Researcher: The target is CoA pyrophosphatase from Bacteroidota: MQKAKHAGVLILLYPHEQTVFTALMQRNHDGHAHSGQISFPGGKKEPSDASLTHTALRETREEFGIDDSAVQVLGALTELYIPASNFWVLPAVGALPQRPHFNPDHREVAAIIEVPLPYLLNKAIVKTKTITGSSGLTIEAPYYDVEGHVVWGATAMIISEFLYLLQQGM

The starting minibinder is: QHEKRDDPERAWKYFPPYLMDLVESSDEVIKRFVDALTDLNKKIAKRHAEKYLREVEKQQPRDAEFLIRQAKWIIKLLS

Co-folded model of the target and the binder:
């Protein structure tokens, strides 16, 4: 068994339309298990990264084409292991004082999906669908319906923890 | 609903697709996952693993014997 790899993802928060938004991305084709999936920006730790939070910031800069130097790091969520890719993922939380100018790397990013936090807090967007595993096993699984996009698995777990913490601080 | 502020299961309801992948992982990966959990999260994860096991037993998918063995081992580690 390969030893686990480490990654960082960023829950980027910014003001927009008189509320707070976050941004998700749809990954481009030709990723293997992750092609077309909706996730937070992020990626694998590189030797030059001082921490997984720095990994999250660097990857967000690369993928979203934004200046990450102005991001105020607010903290991190629970590290999460992703069995399908053999990654331990640190979800960092960071804030910008204003909406950034997105200039996505279209070779890696099919779309940036900007979502207001009030939208995520609406329980009506949590829906259920059937997932079939490689063995043929079927499980009914919940997901966030974000403007028609299916957000589930590890990304949904991260969103759920973030929203819980947000409601504790509200 | 006051339960939502204090409900540790909120994030874990999205765990089943993740668990599906975890069951097929190596013993070392599974143990590292379990070792990272708090006692409370172990109890929650255990409930999900038990539900997974019941679904495998009910549906009898390909490699059911392997999946059952893996699920039972995960349940033991979470106990």
């Amino acid at each position: 068994m390969q030893k686990a790899k480490h990654a960082g993802v960023l829950i980027l928060l910014y003001p927009h339309e008189q509320t707070v938004f976050t941004a998700l991305m749809q990954r481009n084709h030709d990723g293997h298990a992750h092609s077309g999936q909706i996730s937070f920006p992020g990626g694998k730790k590189e030797p030059s990264d001082a921490s997984l939070t720095h990994t999250a910031l660097r990857e967000t800069r690369e993928e979203f084409g934004i200046d990450d130097s102005a991001v105020q790091v607010l903290g991190a969520l629970t590290e999460l292991y992703i069995p399908a890719s053999n990654f331990w993922v640190l979800p960092a939380v960071g804030a910008l004082p204003q909406r950034p100018h997105f200039n996505p790397d279209h070779r890696e990013v099919a779309a940036i999906i900007e979502v207001p936090l009030p939208y995520l807090l609406n329980k009506a967007i949590v829906k259920t669908k059937t997932i079939t595993g490689s063995s043929g096993l079927t499980i009914e699984a919940p997901y966030y319906d974000v403007e028609g996009h299916v957000v589930w698995g590890a990304t949904a777990m991260i969103i759920s923890e973030f929203l819980y913490l947000l409601q504790q601080g509200m | 609903q006051h339960e939502k502020r204090d409900d540790p299961e909120r994030a874990w309801k999205y765990f089943p697709p993740y668990l599906m992948d975890l069951v097929e992982s190596s013993d070392e990966v599974i143990k590292r996952f379990v070792d990272a959990l708090t006692d409370l999260n172990k109890k929650i994860a255990k409930r999900h693993a038990e539900k997974y096991l019941r679904e495998v037993e009910k549906q009898q998918p390909r490699d059911a014997e392997f999946l059952i063995r893996q699920a039972k081992w995960i349940i033991k580690l979470l106990s």

Modeller: Every structure and outcome here is computed, and none is measured.

Researcher: What does E28H do in the binder's second helix?

Modeller: Glu28 only grazes target Met1. The mutation is predicted to be damaging, so the start remains the working design. The variant has no reliable placement, leaving the cause unclear.

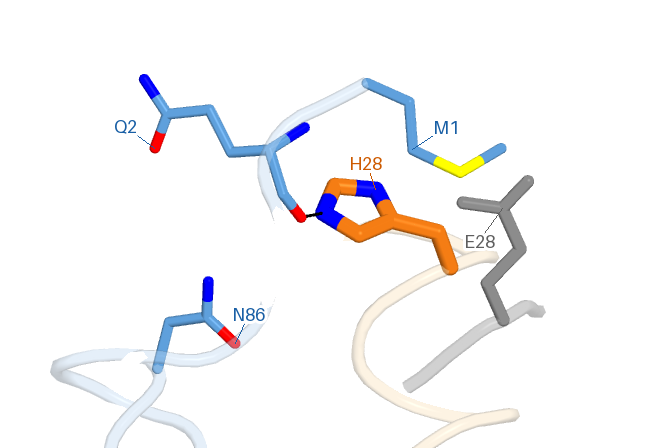
E28H near target Met1, Gln2 and Asn86, with the old side chain gray, the new one orange and target residues blue. Dashes in these pictures mark polar contacts in a single prediction; the text follows the consensus of the predictions, so the two can differ.

Researcher: And P17R, in the first helix?

Modeller: Pro17 rests on target Ile131 and Ala141. Arginine is predicted to be tolerated, with no gain, and is not kept. It reaches target Ile131, Trp152 and Gly153, perhaps offsetting binder Tyr18's lost contact with target Ile82.

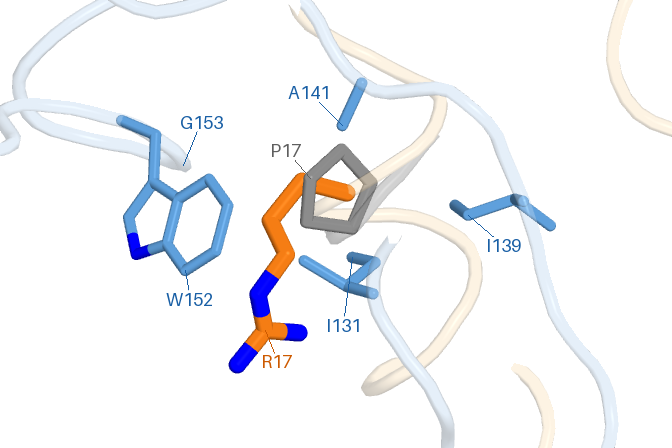
P17R beside target Ile131, Ala141, Trp152 and Gly153.

Researcher: What about M20Q, further along that helix?

Modeller: Met20 lies against target Gly133 and Ile139. This design comes out as damaging in the predictions, so methionine stays. Glutamine's contacts are uncertain, but a polar amide probably suits that nonpolar patch poorly.

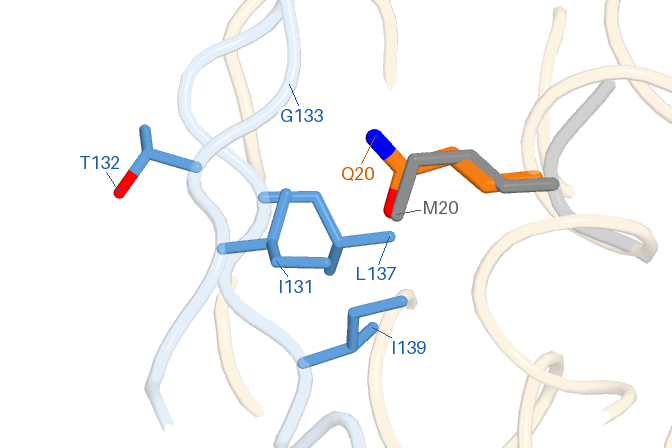
M20Q with target Gly133, Leu137 and Ile139.

Researcher: How does R62Y fare, in the loop after the third helix?

Modeller: Arg62 hydrogen-bonds to the backbone of target Ser134 and lies against Ser135, bonding with it backbone to backbone. Tyrosine is predicted to be damaging and is dropped. No dependable pose emerges; the ring may fit badly where these loops meet.

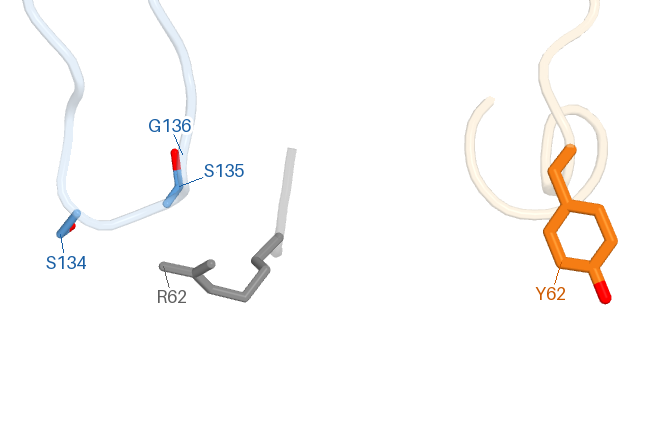
R62Y laid onto the earlier pose, by target Ser134 and Ser135.

Researcher: What happens with Y18M, in the first helix?

Modeller: Tyr18 contacts target Tyr81, Ile82 and Pro83 and hydrogen-bonds to the Tyr81 backbone. Methionine is predicted to be strongly advantageous and enters the working design. It nestles among target Leu80, Pro83 and Ala154, while binder Trp12 gains target Met157 and binder Arg32 gains target Ala4. A flexible, nonpolar chain seems to fit this hydrophobic surface well enough to outweigh the lost bond.

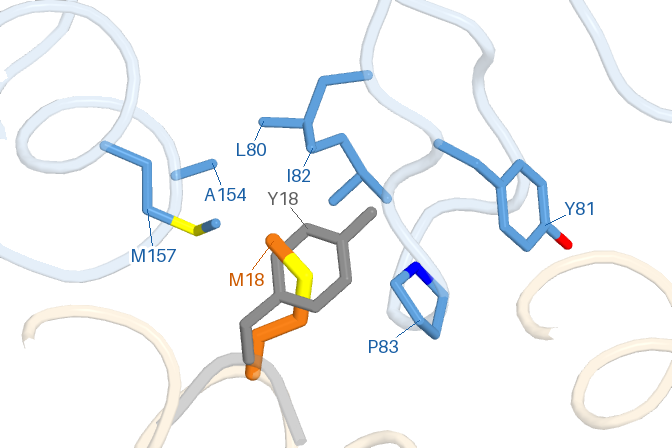
Y18M among target Leu80, Tyr81, Pro83 and Ala154.

Researcher: And D21K, a turn further on?

Modeller: Asp21 sits against target Ala84. Reversing its charge is predicted to be damaging, so aspartate stays. Lysine hardly reaches Ala84. Binder Arg32 gains a hydrogen bond to the target's Gln2 backbone, but contacts with target Met1, Ser160 and Gln167 are lost, suggesting that the binder shifts.

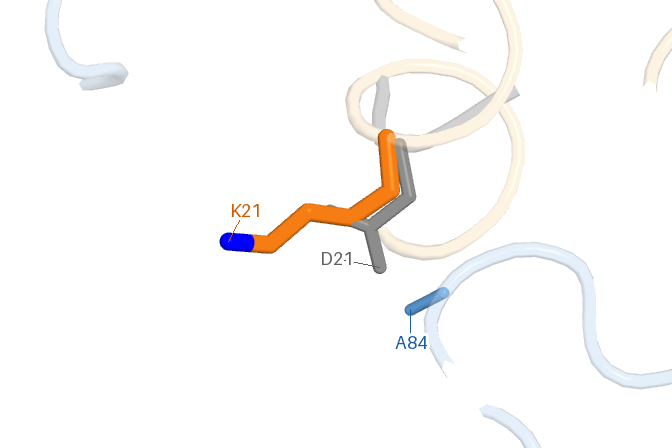
D21K next to target Ala84.

Researcher: What does the loop mutation P61V do?

Modeller: Pro61 leans on target Ser135 and Leu137. The predicted effect is severely damaging, and proline is retained. The variant cannot be placed with confidence. Proline's rigid ring may hold the binder's loop in the shape these contacts need.

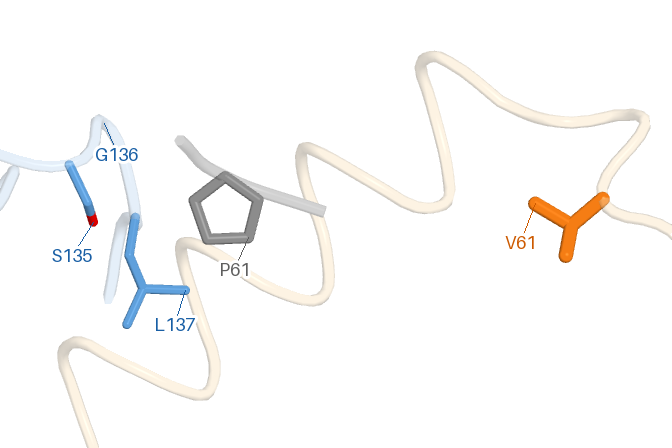
P61V laid onto the earlier pose, by target Ser135 and Leu137.

Researcher: How about Y14F, in the first helix?

Modeller: Tyr14 touches target Val126, Pro142, Tyr143, Tyr144, Ala156 and Ser160, and hydrogen-bonds to Tyr144. Removing its hydroxyl is predicted to be tolerated, without benefit, so tyrosine stays. Phenylalanine loses the bond but keeps the packing, suggesting that the ring matters most.

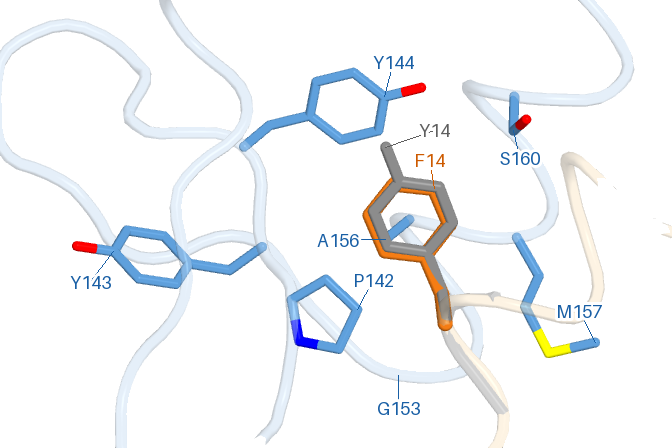
Y14F against target Pro142, Tyr143 and Tyr144.

Researcher: And R10E, earlier in that helix?

Modeller: Arg10 lies on target Tyr164 and hydrogen-bonds to Gln167 and, through its own backbone, to Ser160. Glutamate is predicted to be advantageous and joins Y18M in the working design. It merely brushes target Ser160, but binder His2 now bonds to target Glu79 and binder Pro8 meets target Tyr164. The gain may come from this resettling of the binder's N-terminal stretch, although it brings binder Asp7 near the similarly charged target Glu161.

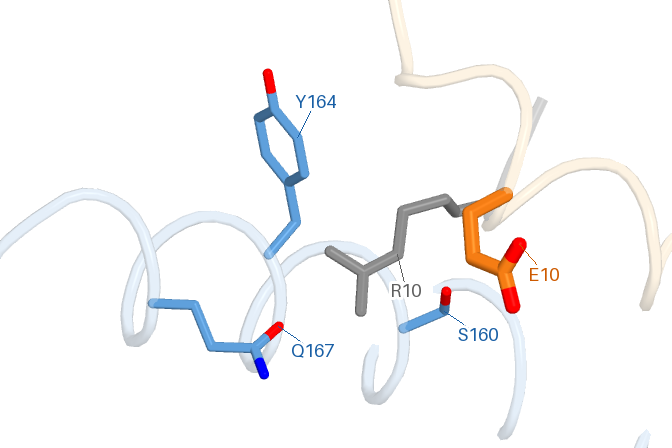
R10E with target Ser160, Tyr164 and Gln167.

Researcher: What does Y14F do alongside Glu10?

Modeller: Tyr14 has the same neighbours and its bond to target Tyr144. Again the swap is predicted to be tolerated, and is not adopted. The ring's contacts all survive, so the bond appears dispensable.

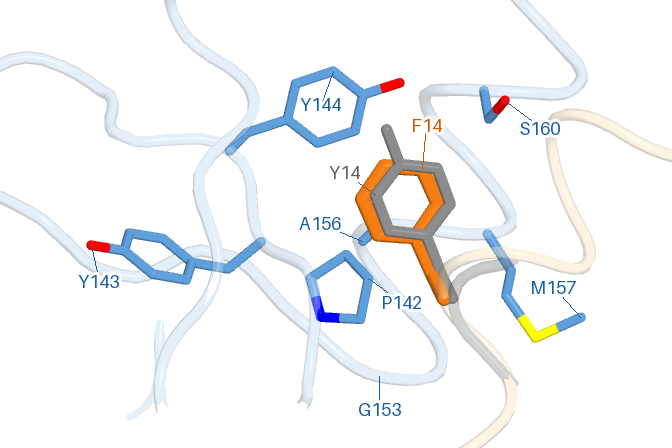
Y14F beside target Tyr144, Ala156 and Ser160.

Researcher: And Y14E?

Modeller: Starting from those same tyrosine contacts, glutamate is predicted to be severely damaging and is discarded. It touches target Pro142, Ala156 and Met157 and bonds to Ser160, but loses Val126, Tyr143 and Tyr144. Binder Ala11 and Lys13 gain contacts, while His2 and Pro8 lose theirs. Putting a charge where the ring covers a largely hydrophobic surface is probably costly.

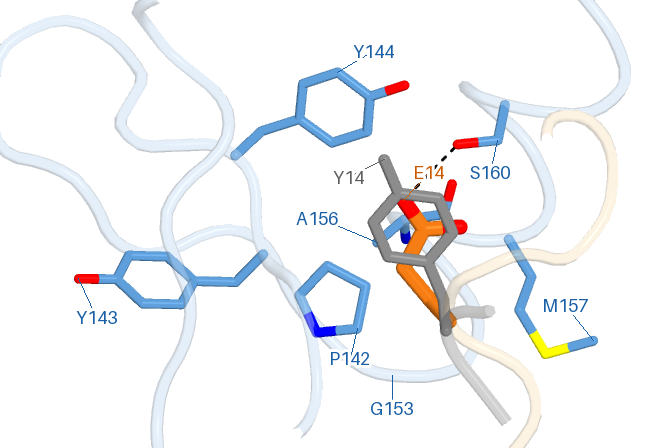
Y14E among target Pro142, Tyr144, Met157 and Ser160.

Researcher: What about D7I, in the N-terminal loop?

Modeller: Asp7 sits near the negative charge of target Glu161. An advantageous effect is predicted, and the working design takes it on. Isoleucine rests on target Thr78. Binder Arg5 bonds to the backbone of target Ala76 and Leu77, and binder Glu10 meets target Tyr164, though the bond to target Glu79 goes. Both relief of repulsion and new packing plausibly help.

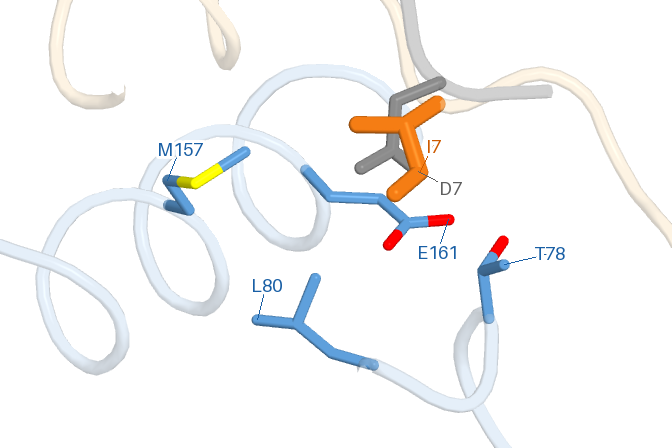
D7I near target Thr78 and Glu161.

Researcher: How does P16I fare, in the first helix?

Modeller: Pro16 skims target Ile139 and Glu140. Isoleucine is predicted to be tolerated, making no real difference, so proline stays. It settles against target Ile139, while gains and losses elsewhere seem to cancel.

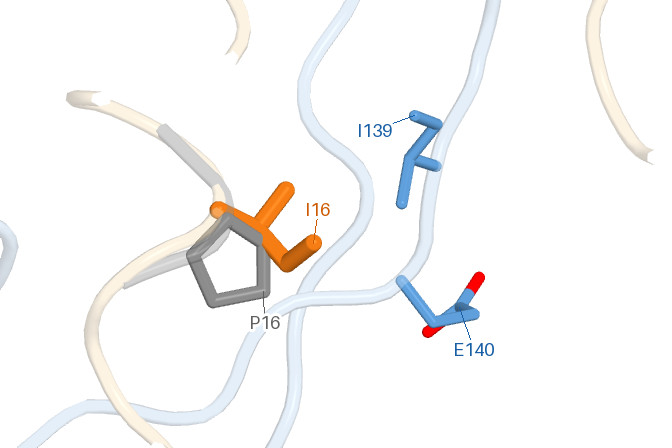
P16I beside target Ile139 and Glu140.

Researcher: And L67F, in the fourth helix?

Modeller: Leu67 scarcely reaches target Ser135. The predictions rate this as tolerated but no better, and it is left out. The ring meets Ser135 more fully, and binder Met20 trades target Gly133 for Ile131. Covering a small polar residue probably offers little.

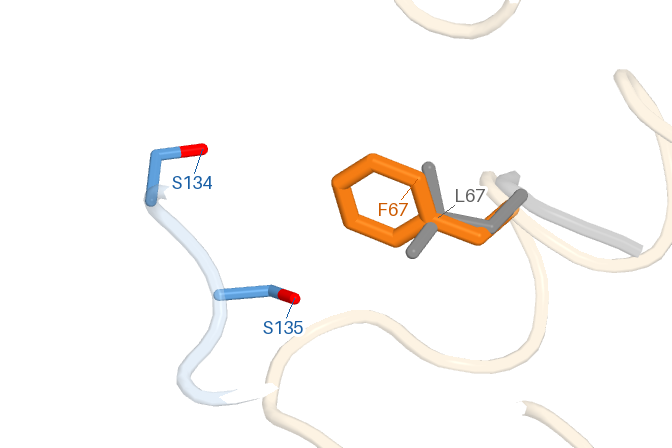
L67F by target Ser134 and Ser135.

Researcher: What does Y14F do with Ile7 present?

Modeller: Here Tyr14 also touches target Met157 and lacks the bond to Tyr144. Phenylalanine is once more predicted to be tolerated, leaving the working design unchanged. It loses Met157, and binder Lys13 loses target Pro142, but the remaining ring contacts apparently suffice.

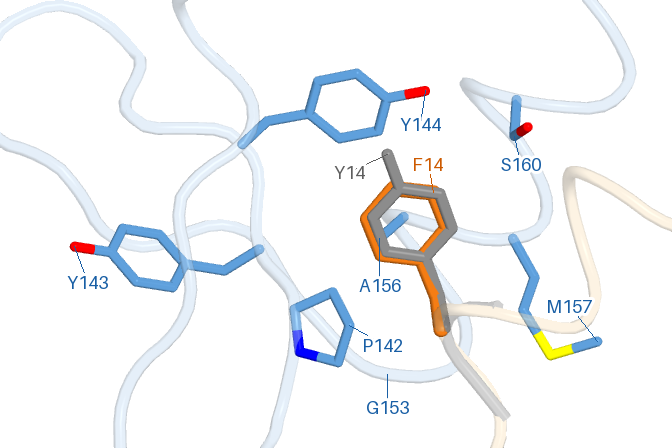
Y14F with target Pro142, Tyr144 and Met157.

Researcher: What about R62I?

Modeller: Arg62 still holds target Ser134 and Ser135. This design is predicted to be tolerated, with no advantage, so arginine remains. Isoleucine gives up the Ser134 bond but keeps the packing and backbone bond with Ser135. That pairing may matter more than charge, and tyrosine may disrupt it, though R62Y belongs to an earlier working design.

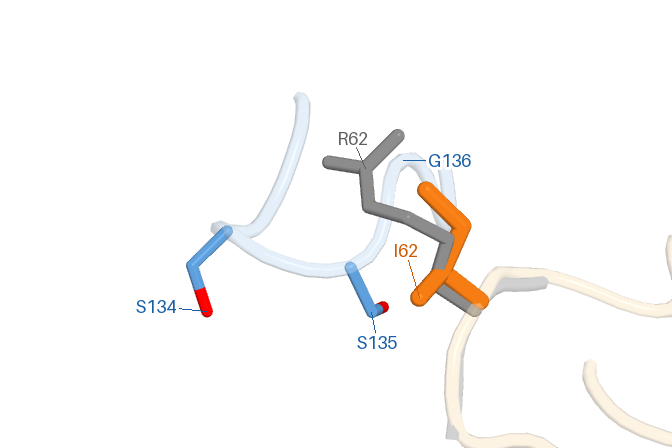
R62I next to target Ser134, Ser135 and Gly136.

Researcher: And E24D, in the first helix?

Modeller: Glu24 now makes only glancing contact with target Ser134. Shortening it is predicted to be tolerated, and is not carried forward. Aspartate has no lasting target contact, suggesting that this position contributes little.

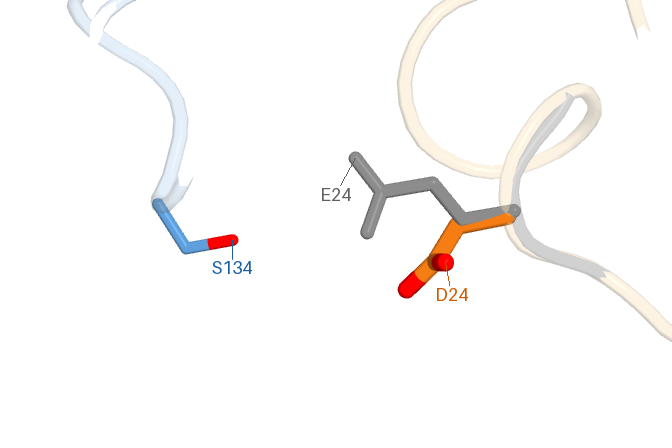
E24D near target Ser134.

Researcher: How does Q59I fare, in the third helix?

Modeller: Gln59 lies on target Leu137 and hydrogen-bonds to both the backbone and side chain of Thr138. Isoleucine is predicted to be tolerated, without improvement, so glutamine stays. Only the Leu137 contact survives; nonpolar packing may compensate for the bonds.

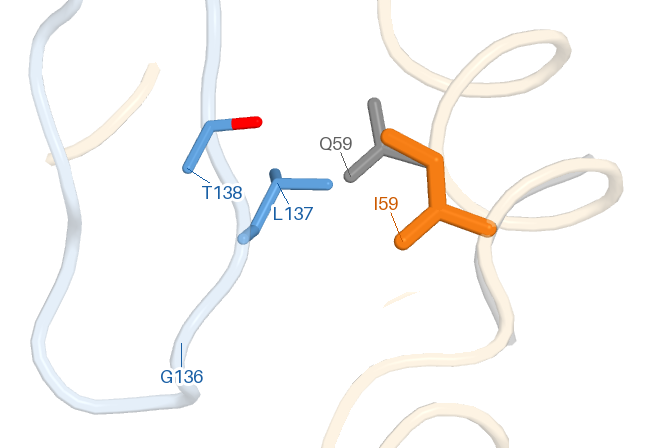
Q59I beside target Leu137 and Thr138.

Researcher: Which design is best overall?

Modeller: D7I/R10E/Y18M, predicted to be strongly advantageous over the start: QHEKRDIPEEAWKYFPPMLMDLVESSDEVIKRFVDALTDLNKKIAKRHAEKYLREVEKQQPRDAEFLIRQAKWIIKLLS

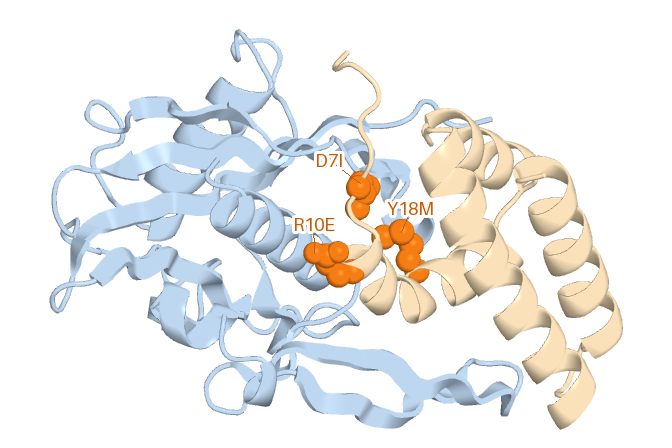
The final complex, with the target pale blue, the binder pale orange and side chains that differ from the start as orange spheres.

Researcher: What does this target want from a binder?

Modeller: The predictions favor a hydrophobic face on the first helix: tyrosine or phenylalanine at 14 against target Pro142 through Tyr144, methionine at 18 against Leu80, Pro83 and Ala154, and methionine at 20 against Ile139. Nearby, they prefer nonpolar isoleucine at 7 by target Thr78, and glutamate over arginine at 10. At the target's Ser135 loop, they favor binder Pro61 and a backbone bond from 62, where arginine or isoleucine serves.

They argue against glutamate at binder position 14, glutamine at 20, valine at 61, tyrosine at 62 and an acid close to target Glu161. They also favor keeping binder Asp21 and Glu28 over lysine and histidine, though the contacts do not fully explain why.